# Residue replacements in an antibody Fv against a DUF3303 domain-containing protein

Target, a bacterial DUF3303 domain-containing protein: MRKIKLLWDFRGEDAKETAKHHTIHLKEFAQIENLSFHEIDIQEKNPMLFSAFITIDEKDMKTFRDALKPHRGELAD

Starting Fv, numbered sequentially along each chain: VH: QVQLVQSGAEVKKPGASVKVSCKAFGYTFNQSALHWVRQAPGQGLEWVGWILRYLGITRYAQKFQGRVTMTRDTSISTAYMELSRLRSDDTAVYYCARQNFLKKEPDYSWGQGTMVTVSS VL: DIQMTQSPSSVSASVGDRVTIACQASQYIGNYLNWYQQRPGKAPQLLIYKASTLQSGVPSRFSGSGSGTDFTLTINSLQPEDFATYYCQQSYRGTRTFGGGTKLEIK

Computed backbone of the complex, before any changes:
């Protein structure tokens, strides 16, 4: 089954905390929609640039994308 | 514990709009969703929609799509439901209900209800 | 939206009786089915979630069963305080829909 990673990028000195905060609310969305996910976490590119992400099954991509409006998406395996 | 206090009863003419408020006390407004449920006199429960407090994402029942708008103001811990183009069959008690995401089992708190009467 | 058909619309029973209420979804909803009790003039209260799991503080005489499209609420040994209207509600994939309700009258 193909997996899709949806990402939100945050910049600046508060990027890490902003990304962490966003992950809490990604979990809330999955919960109220009763949708499963593979992983929700943050990733660092540098100290001033962090991403929050959710990894989902490709079949659910439209539901998450249309509601959450991620900055970008990529294949994950 | 959590109390939800809703705005007072309203009487409206057909074609008007109504905006009902629901203010939370005793808990942070964060990490919750608010549902709106209505009940016409002598009738069953009808789900109107929900709003996620932080993200502002909404879902509405198909019947209300295009006539309902749910919003929130986090600075005063208040959520709103606005229903437009009112008609007599919108006469009902409108409840807000808070879904708490911090507990494993479902945790709902209900407001006292707001009577909305639509009469010509 | 998913429609919920609830039957019967009303039932009269005596204290100590067993009462069964049925609920049918218009499509597959897995186990995302809740049961609510509403006493006259009060807000609804959750009894059962995920089809069969009792909410904390709910008496064990209440039970739920079913999955997919067909669900049942059972009240064993009916008590006077069980006089109320009962609603099923689907919670599948973002939306919610209540059934039409079952008014339980105690003789």
């Amino acid at each position: 089954m193909r997996k899709i990673k949806l990402l939100w990028d945050f910049r600046g000195e508060d990027a890490k905390e902003t990304a962490k905060h966003h992950t809490i609310h990604l979990k809330e969305f999955a919960q109220i929609e009763n949708l499963s996910f593979h992983e929700i976490d943050i990733q660092e590119k540098n100290p001033m640039l962090f991403s929050a992400f959710i990894t989902i099954d490709e079949k659910d991509m439209k539901t998450f994308r249309d509601a959450l409006k991620p900055h970008r998406g990529e294949l994950a395996d | 514990q959590v109390q939800l206090v809703q705005s007072g009863a309203e009487v409206k003419k057909p074609g008007a709009s109504v905006k009902v408020s629901c203010k939370a006390f005793g808990y942070t407004f964060n990490q919750s969703a608010l549902h709106w449920v209505r009940q016409a006199p002598g009738q069953g429960l009808e789900w109107v929609g929900w709003i996620l407090r932080y993200l502002g994402i909404t879902r509405y029942a198909q019947k209300f799509q295009g006539r309902v708008t749910m919003t929130r103001d986090t600075s005063i811990s208040t959520a709103y439901m606005e229903l437009s183009r009112l008609r007599s069959d919108d006469t009902a008690v409108y409840y807000c209900a808070r879904q708490n995401f911090l507990k494993k089992e479902p945790d709902y708190s209900w407001g006292q209800g707001t009577m909305v009467t639509v009469s010509s | 939206d998913i429609q919920m058909t609830q039957s019967p619309s009303s039932v009269s029973a005596s204290v100590g009786d067993r009462v069964t209420i049925a609920c049918q979804a218009s499509q597959y909803i897995g186990n995302y089915l809740n049961w609510y009790q509403q006493r006259p003039g009060k807000a609804p209260q959750l009894l059962i979630y995920k089809a069969s799991t009792l909410q904390s503080g709910v008496p064990s005489r209440f039970s739920g069963s079913g999955s997919g499209t067909d669900f049942t609420l059972t009240i064993n040994s009916l008590q006077p305080e069980d006089f109320a209207t009962y609603y099923c509600q689907q919670s599948y994939r973002g939306t919610r829909t209540f059934g039409g309700g079952t008014k339980l009258e105690i003789k």

All structures and binding effects described here were predicted by computation rather than measured.

## Heavy Leu55Ser and light Gly94Ser

Heavy Leu55Ser with light Gly94Ser was predicted to impair binding severely. In CDR-H2, serine still touched target His25, as leucine had, but offered much less nonpolar surface. In CDR-L3, the new serine kept a backbone hydrogen bond to target Glu33 and added one from its side chain. Poorer packing at heavy 55 may have outweighed that gain, though either replacement could have been responsible.

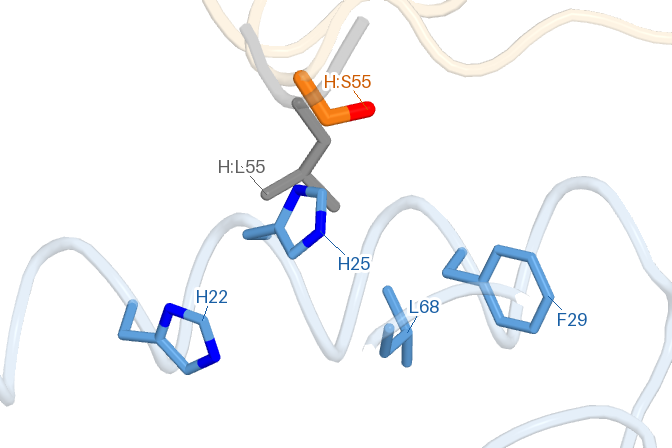
Heavy Leu55Ser, with the old side chain in gray, the new one in orange, and target His22, His25, Phe29 and Leu68 in blue. In every panel, a dashed line is a polar contact in that particular model; the text follows the consensus of the predictions, so the two can differ.

## Heavy Tyr54Phe and Arg59Glu

Combining heavy Tyr54Phe and Arg59Glu, both in CDR-H2, impaired predicted binding. Tyrosine had rested against target His21 and His25, whereas phenylalanine kept only His25. The charge reversal turned a salt bridge with target Glu33 into a close, presumably repulsive, pair of acids.

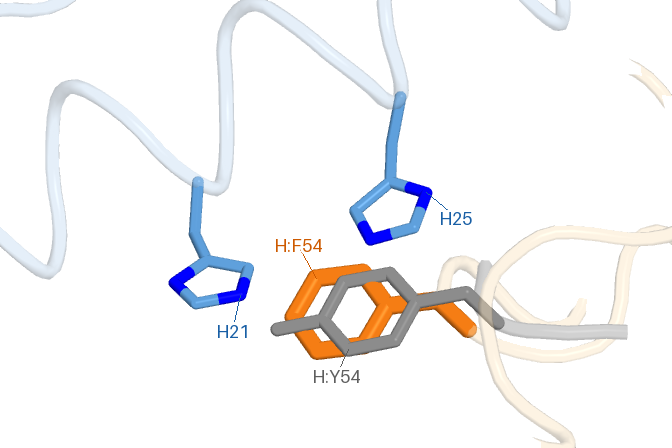
Heavy Tyr54Phe beside target His21 and His25.

## Heavy Leu55Phe and Ile57Val

The mutant carrying heavy Leu55Phe and Ile57Val was predicted to improve binding. Where leucine had met only target His25, phenylalanine also reached His22 and Leu68, suggesting that a broad ring filled this helical patch better. Valine stayed on target Ala67 but gave up Phe29, and heavy Tyr54 gained a hydrogen bond to target His22. Both replacements were carried forward in the best design so far.

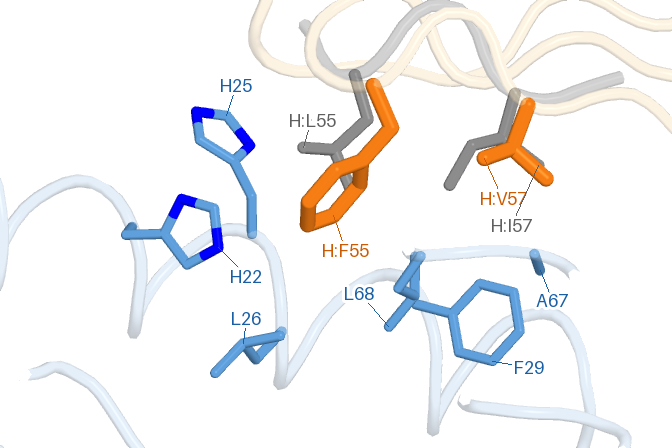
Heavy Leu55Phe and Ile57Val among target His22, His25, Phe29, Ala67 and Leu68.

## Heavy Arg59Lys and Phe101Ser

Heavy Arg59Lys plus Phe101Ser left predicted binding about level with the best design so far, and neither was kept. Lysine preserved the salt bridge to target Glu33. In CDR-H3, phenylalanine had covered target Glu28, Gln31 and Ile32, while serine reached only Glu28, so the ring perhaps contributed less than its contacts suggested.

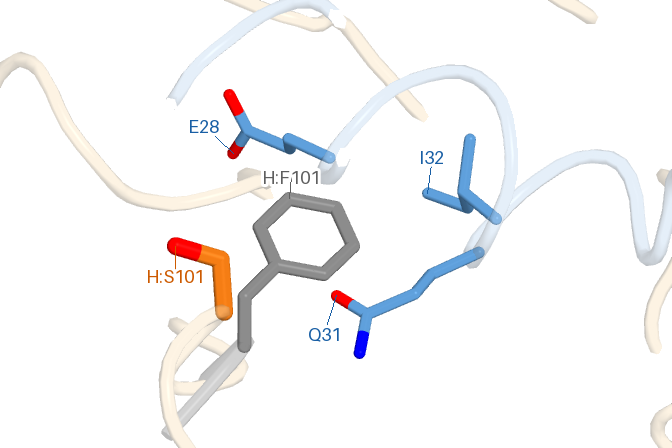
Heavy Phe101Ser near target Glu28, Gln31 and Ile32.

## Heavy Tyr54Phe and light Arg96Trp

Modelled binding was greatly impaired by heavy Tyr54Phe together with light Arg96Trp. Without its hydroxyl, heavy 54 lost its hydrogen bond and packing with target His22. In CDR-L3, arginine had hydrogen bonded to the backbone of target Ile32, but tryptophan found no lasting contact. Either loss could have mattered.

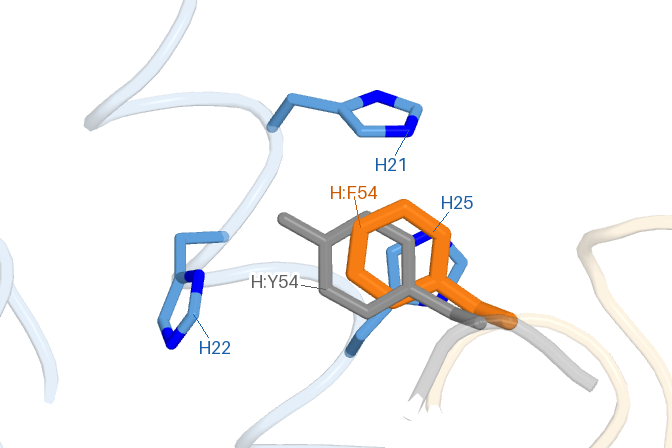
Heavy Tyr54Phe with target His21, His22 and His25.

## Heavy Leu52Phe and Lys103Arg

With heavy Leu52Phe and Lys103Arg, predicted binding hardly changed. The larger side chain in CDR-H2 stayed against target Phe29 and traded Ile32 for Glu28. In CDR-H3, a glancing contact with target Gln31 became a backbone hydrogen bond. The changes may have offset each other, and the pair was not retained.

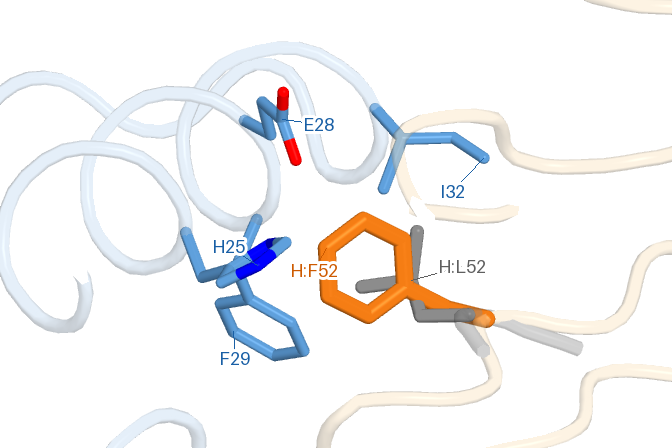
Heavy Leu52Phe alongside target His25, Glu28, Phe29 and Ile32.

## Heavy Phe55Leu and Val57Met

Heavy Phe55Leu and Val57Met were predicted to impair binding sharply. Leucine kept target His25 and gained a backbone hydrogen bond to Glu28, but lost His22 and Leu68. Heavy Tyr54 also lost its hydrogen bond to target His22. Methionine added packing against target Phe29, which apparently did not make up for the missing ring.

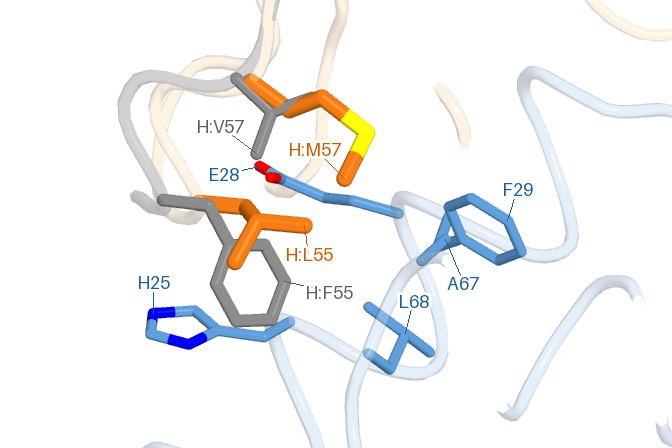
Heavy Phe55Leu and Val57Met near target His25, Glu28, Phe29, Ala67 and Leu68, with the old binder superimposed on the new pose.

## Heavy Leu52Phe and Tyr54His

Pairing heavy Leu52Phe with Tyr54His strongly impaired computed binding. Phenylalanine again exchanged target Ile32 for Glu28. The smaller histidine packed against and hydrogen bonded to target His25, but no longer reached His21 or His22. Since heavy Leu52Phe had been tolerated in another pairing, losing the tyrosine was the likelier cause.

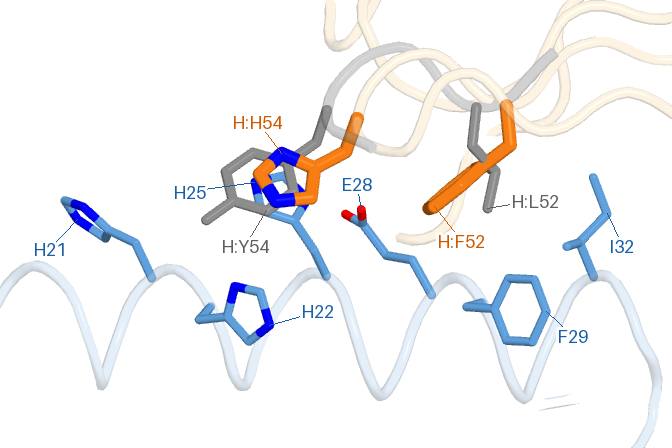
Heavy Tyr54His and Leu52Phe among target His21, His22, His25, Glu28, Phe29 and Ile32.

## Heavy His35Ile and Phe101His

Heavy His35Ile with Phe101His made little difference to predicted binding and was not carried forward. In CDR-H1, isoleucine lost a marginal contact with target Ile32. The new histidine at heavy 101 still covered target Glu28 and Ile32, and a backbone hydrogen bond took the place of packing on Gln31. That position again seemed to accept a polar residue.

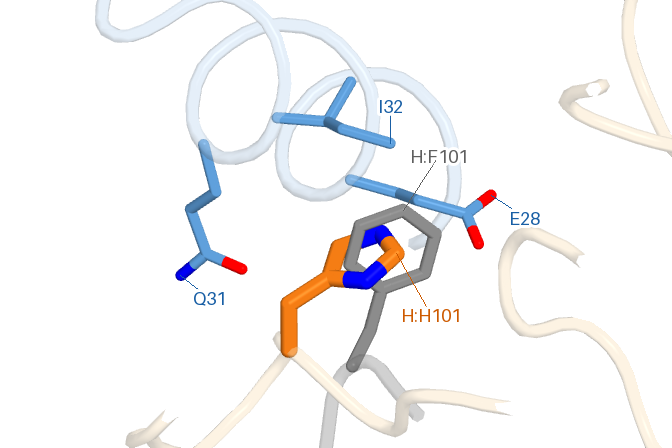
Heavy Phe101His beside target Glu28, Gln31 and Ile32.

## Heavy Leu52Val and Phe55Ile

The mutant with heavy Leu52Val and Phe55Ile was predicted to impair binding greatly. Valine held target Ile32 but lost Phe29, while isoleucine held target His25 but lost His22 and Leu68. The hydrogen bond from heavy Tyr54 to target His22 disappeared too. These smaller, beta-branched side chains probably lacked the reach to cover the helical surface.

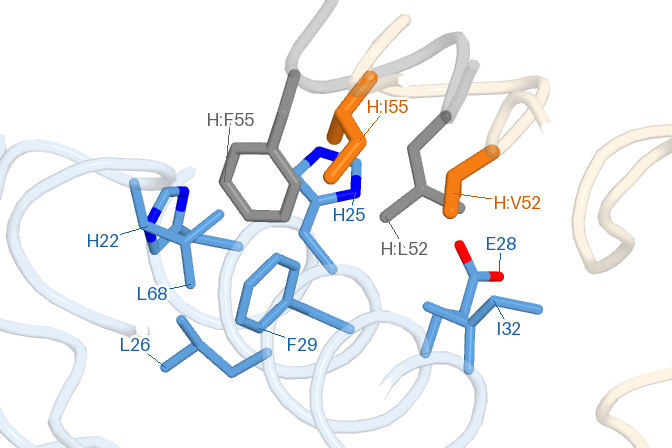
Heavy Phe55Ile and Leu52Val with target His22, His25, Phe29, Ile32 and Leu68.

## Heavy His35Leu and Trp50Tyr

Predicted binding was impaired when heavy His35Leu accompanied Trp50Tyr. Leucine lost the faint contact with target Ile32. In CDR-H2, tryptophan had lain against target Ile32 and Glu33, whereas tyrosine packed against Ile32 and hydrogen bonded to Glu33. Given the earlier tolerance of isoleucine at heavy 35, the smaller ring was a plausible but unproven cause.

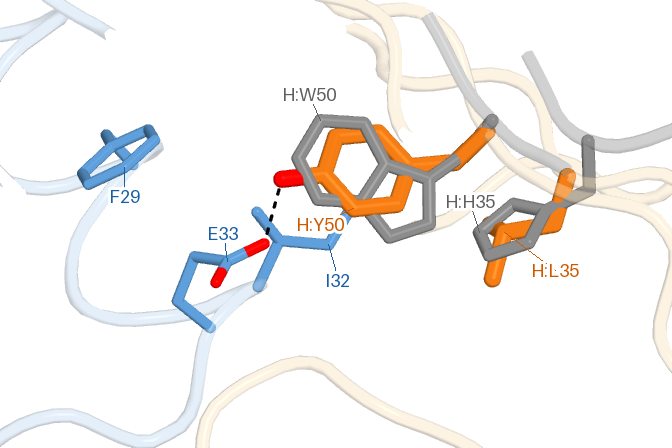
Heavy Trp50Tyr and His35Leu near target Phe29, Ile32 and Glu33.

## Light Arg93Tyr and Gly94Val

In CDR-L3, light Arg93Tyr and Gly94Val together impaired modelled binding. Although close to the like charge of target Lys59, arginine had hydrogen bonded to the backbone of target Asn34 and touched Leu35. Tyrosine made no stable contact. Valine packed against target Glu33 but lost glycine's backbone-to-backbone hydrogen bond there. The extra bulk seemed a poor substitute for these polar contacts.

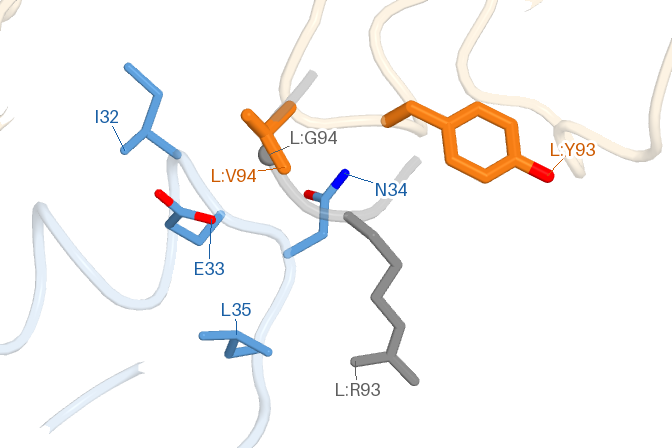
Light Arg93Tyr and Gly94Val alongside target Ile32, Glu33, Asn34 and Leu35.

## Heavy Asn30Glu and Gln31Ser

In CDR-H1, heavy Asn30Glu and Gln31Ser together improved predicted binding. Glutamine had only grazed target Glu28, whereas serine hydrogen bonded to it, perhaps because a short hydroxyl side chain was well placed to meet the acid. Heavy 30 stayed peripheral, brushing target His21 and His25 instead of His25 and Glu28. Their contributions could not be separated, and both joined the best design so far.

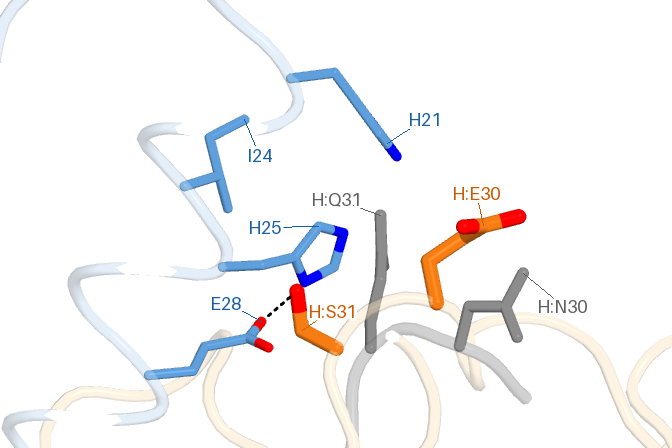
Heavy Asn30Glu and Gln31Ser with target His21, Ile24, His25 and Glu28.

## Heavy Ser31Gly and Phe55Tyr

Heavy Ser31Gly plus Phe55Tyr was predicted to impair binding. Glycine gave up the hydrogen bond to target Glu28. Tyrosine kept most of phenylalanine's packing and hydrogen bonded to target His22, but lost Leu26, while heavy Tyr54 stopped packing against target His22. Either the missing serine or a hydroxyl in a partly nonpolar site could have been responsible.

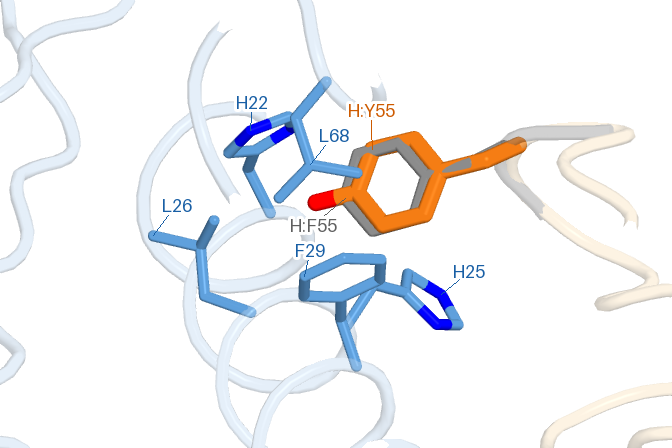
Heavy Phe55Tyr among target His22, His25, Leu26, Phe29 and Leu68.

## Heavy Asp107Ser and light Arg96Phe

Computed binding stayed about the same with heavy Asp107Ser and light Arg96Phe, which were not kept. Heavy 107, in CDR-H3, had no persistent target contact before or after. Phenylalanine packed against target Ile32, possibly compensating for the loss of arginine's hydrogen bond there and of the backbone bond between light Gly94 and target Glu33.

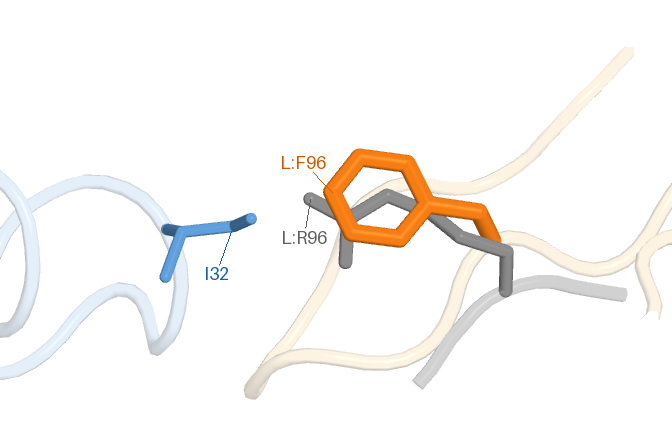
Light Arg96Phe beside target Ile32.

## Heavy Ser31Asp and Arg59Lys

Heavy Ser31Asp with Arg59Lys left predicted binding essentially unchanged and was not adopted. Lysine again maintained the salt bridge to target Glu33. Aspartate only skimmed target His25 and Glu28, losing serine's hydrogen bond. The contacts did not explain the lack of a penalty, which suggested that this bond was dispensable.

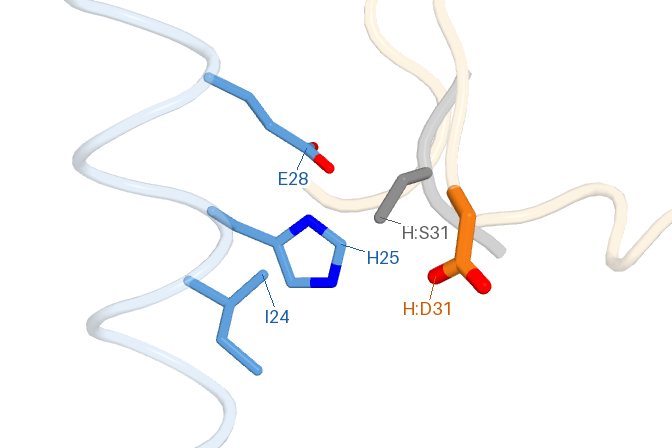
Heavy Ser31Asp near target Ile24, His25 and Glu28.

## Heavy Asn30Glu, Gln31Ser, Leu55Phe and Ile57Val together

The best design overall carried these four replacements and the original light chain. It was predicted to improve binding over the start, with a confidently modelled interface.

Final Fv: VH: QVQLVQSGAEVKKPGASVKVSCKAFGYTFESSALHWVRQAPGQGLEWVGWILRYFGVTRYAQKFQGRVTMTRDTSISTAYMELSRLRSDDTAVYYCARQNFLKKEPDYSWGQGTMVTVSS VL: DIQMTQSPSSVSASVGDRVTIACQASQYIGNYLNWYQQRPGKAPQLLIYKASTLQSGVPSRFSGSGSGTDFTLTINSLQPEDFATYYCQQSYRGTRTFGGGTKLEIK

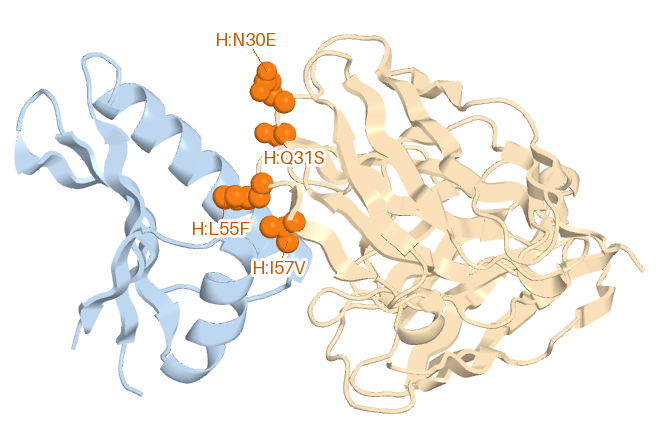
The whole final complex, with the target in pale blue, the binder in pale orange and the replaced side chains as orange spheres.

The predictions favored an aromatic CDR-H2 against the target's helices: phenylalanine at heavy 55 over target His22, His25, Leu26 and Leu68, and tyrosine at heavy 54 across target His21, His22 and His25. Every mutant that gave up either one impaired predicted binding, although each also carried a second replacement. Nearby, the preferred pattern was tryptophan at heavy 50, leucine or phenylalanine at heavy 52, valine at heavy 57, and a positive charge at heavy 59 facing target Glu33.

Around that core, the models favored heavy Glu30 paired with Ser31, light Arg93 and Gly94 beside target Glu33 and Asn34, and a side chain at light 96 that engaged target Ile32, whether arginine or phenylalanine. Heavy 101 appeared permissive. The predictions argued against smaller side chains at heavy 54 or 55, an acid at heavy 59, and bulky aromatics in CDR-L3 that failed to contact the target.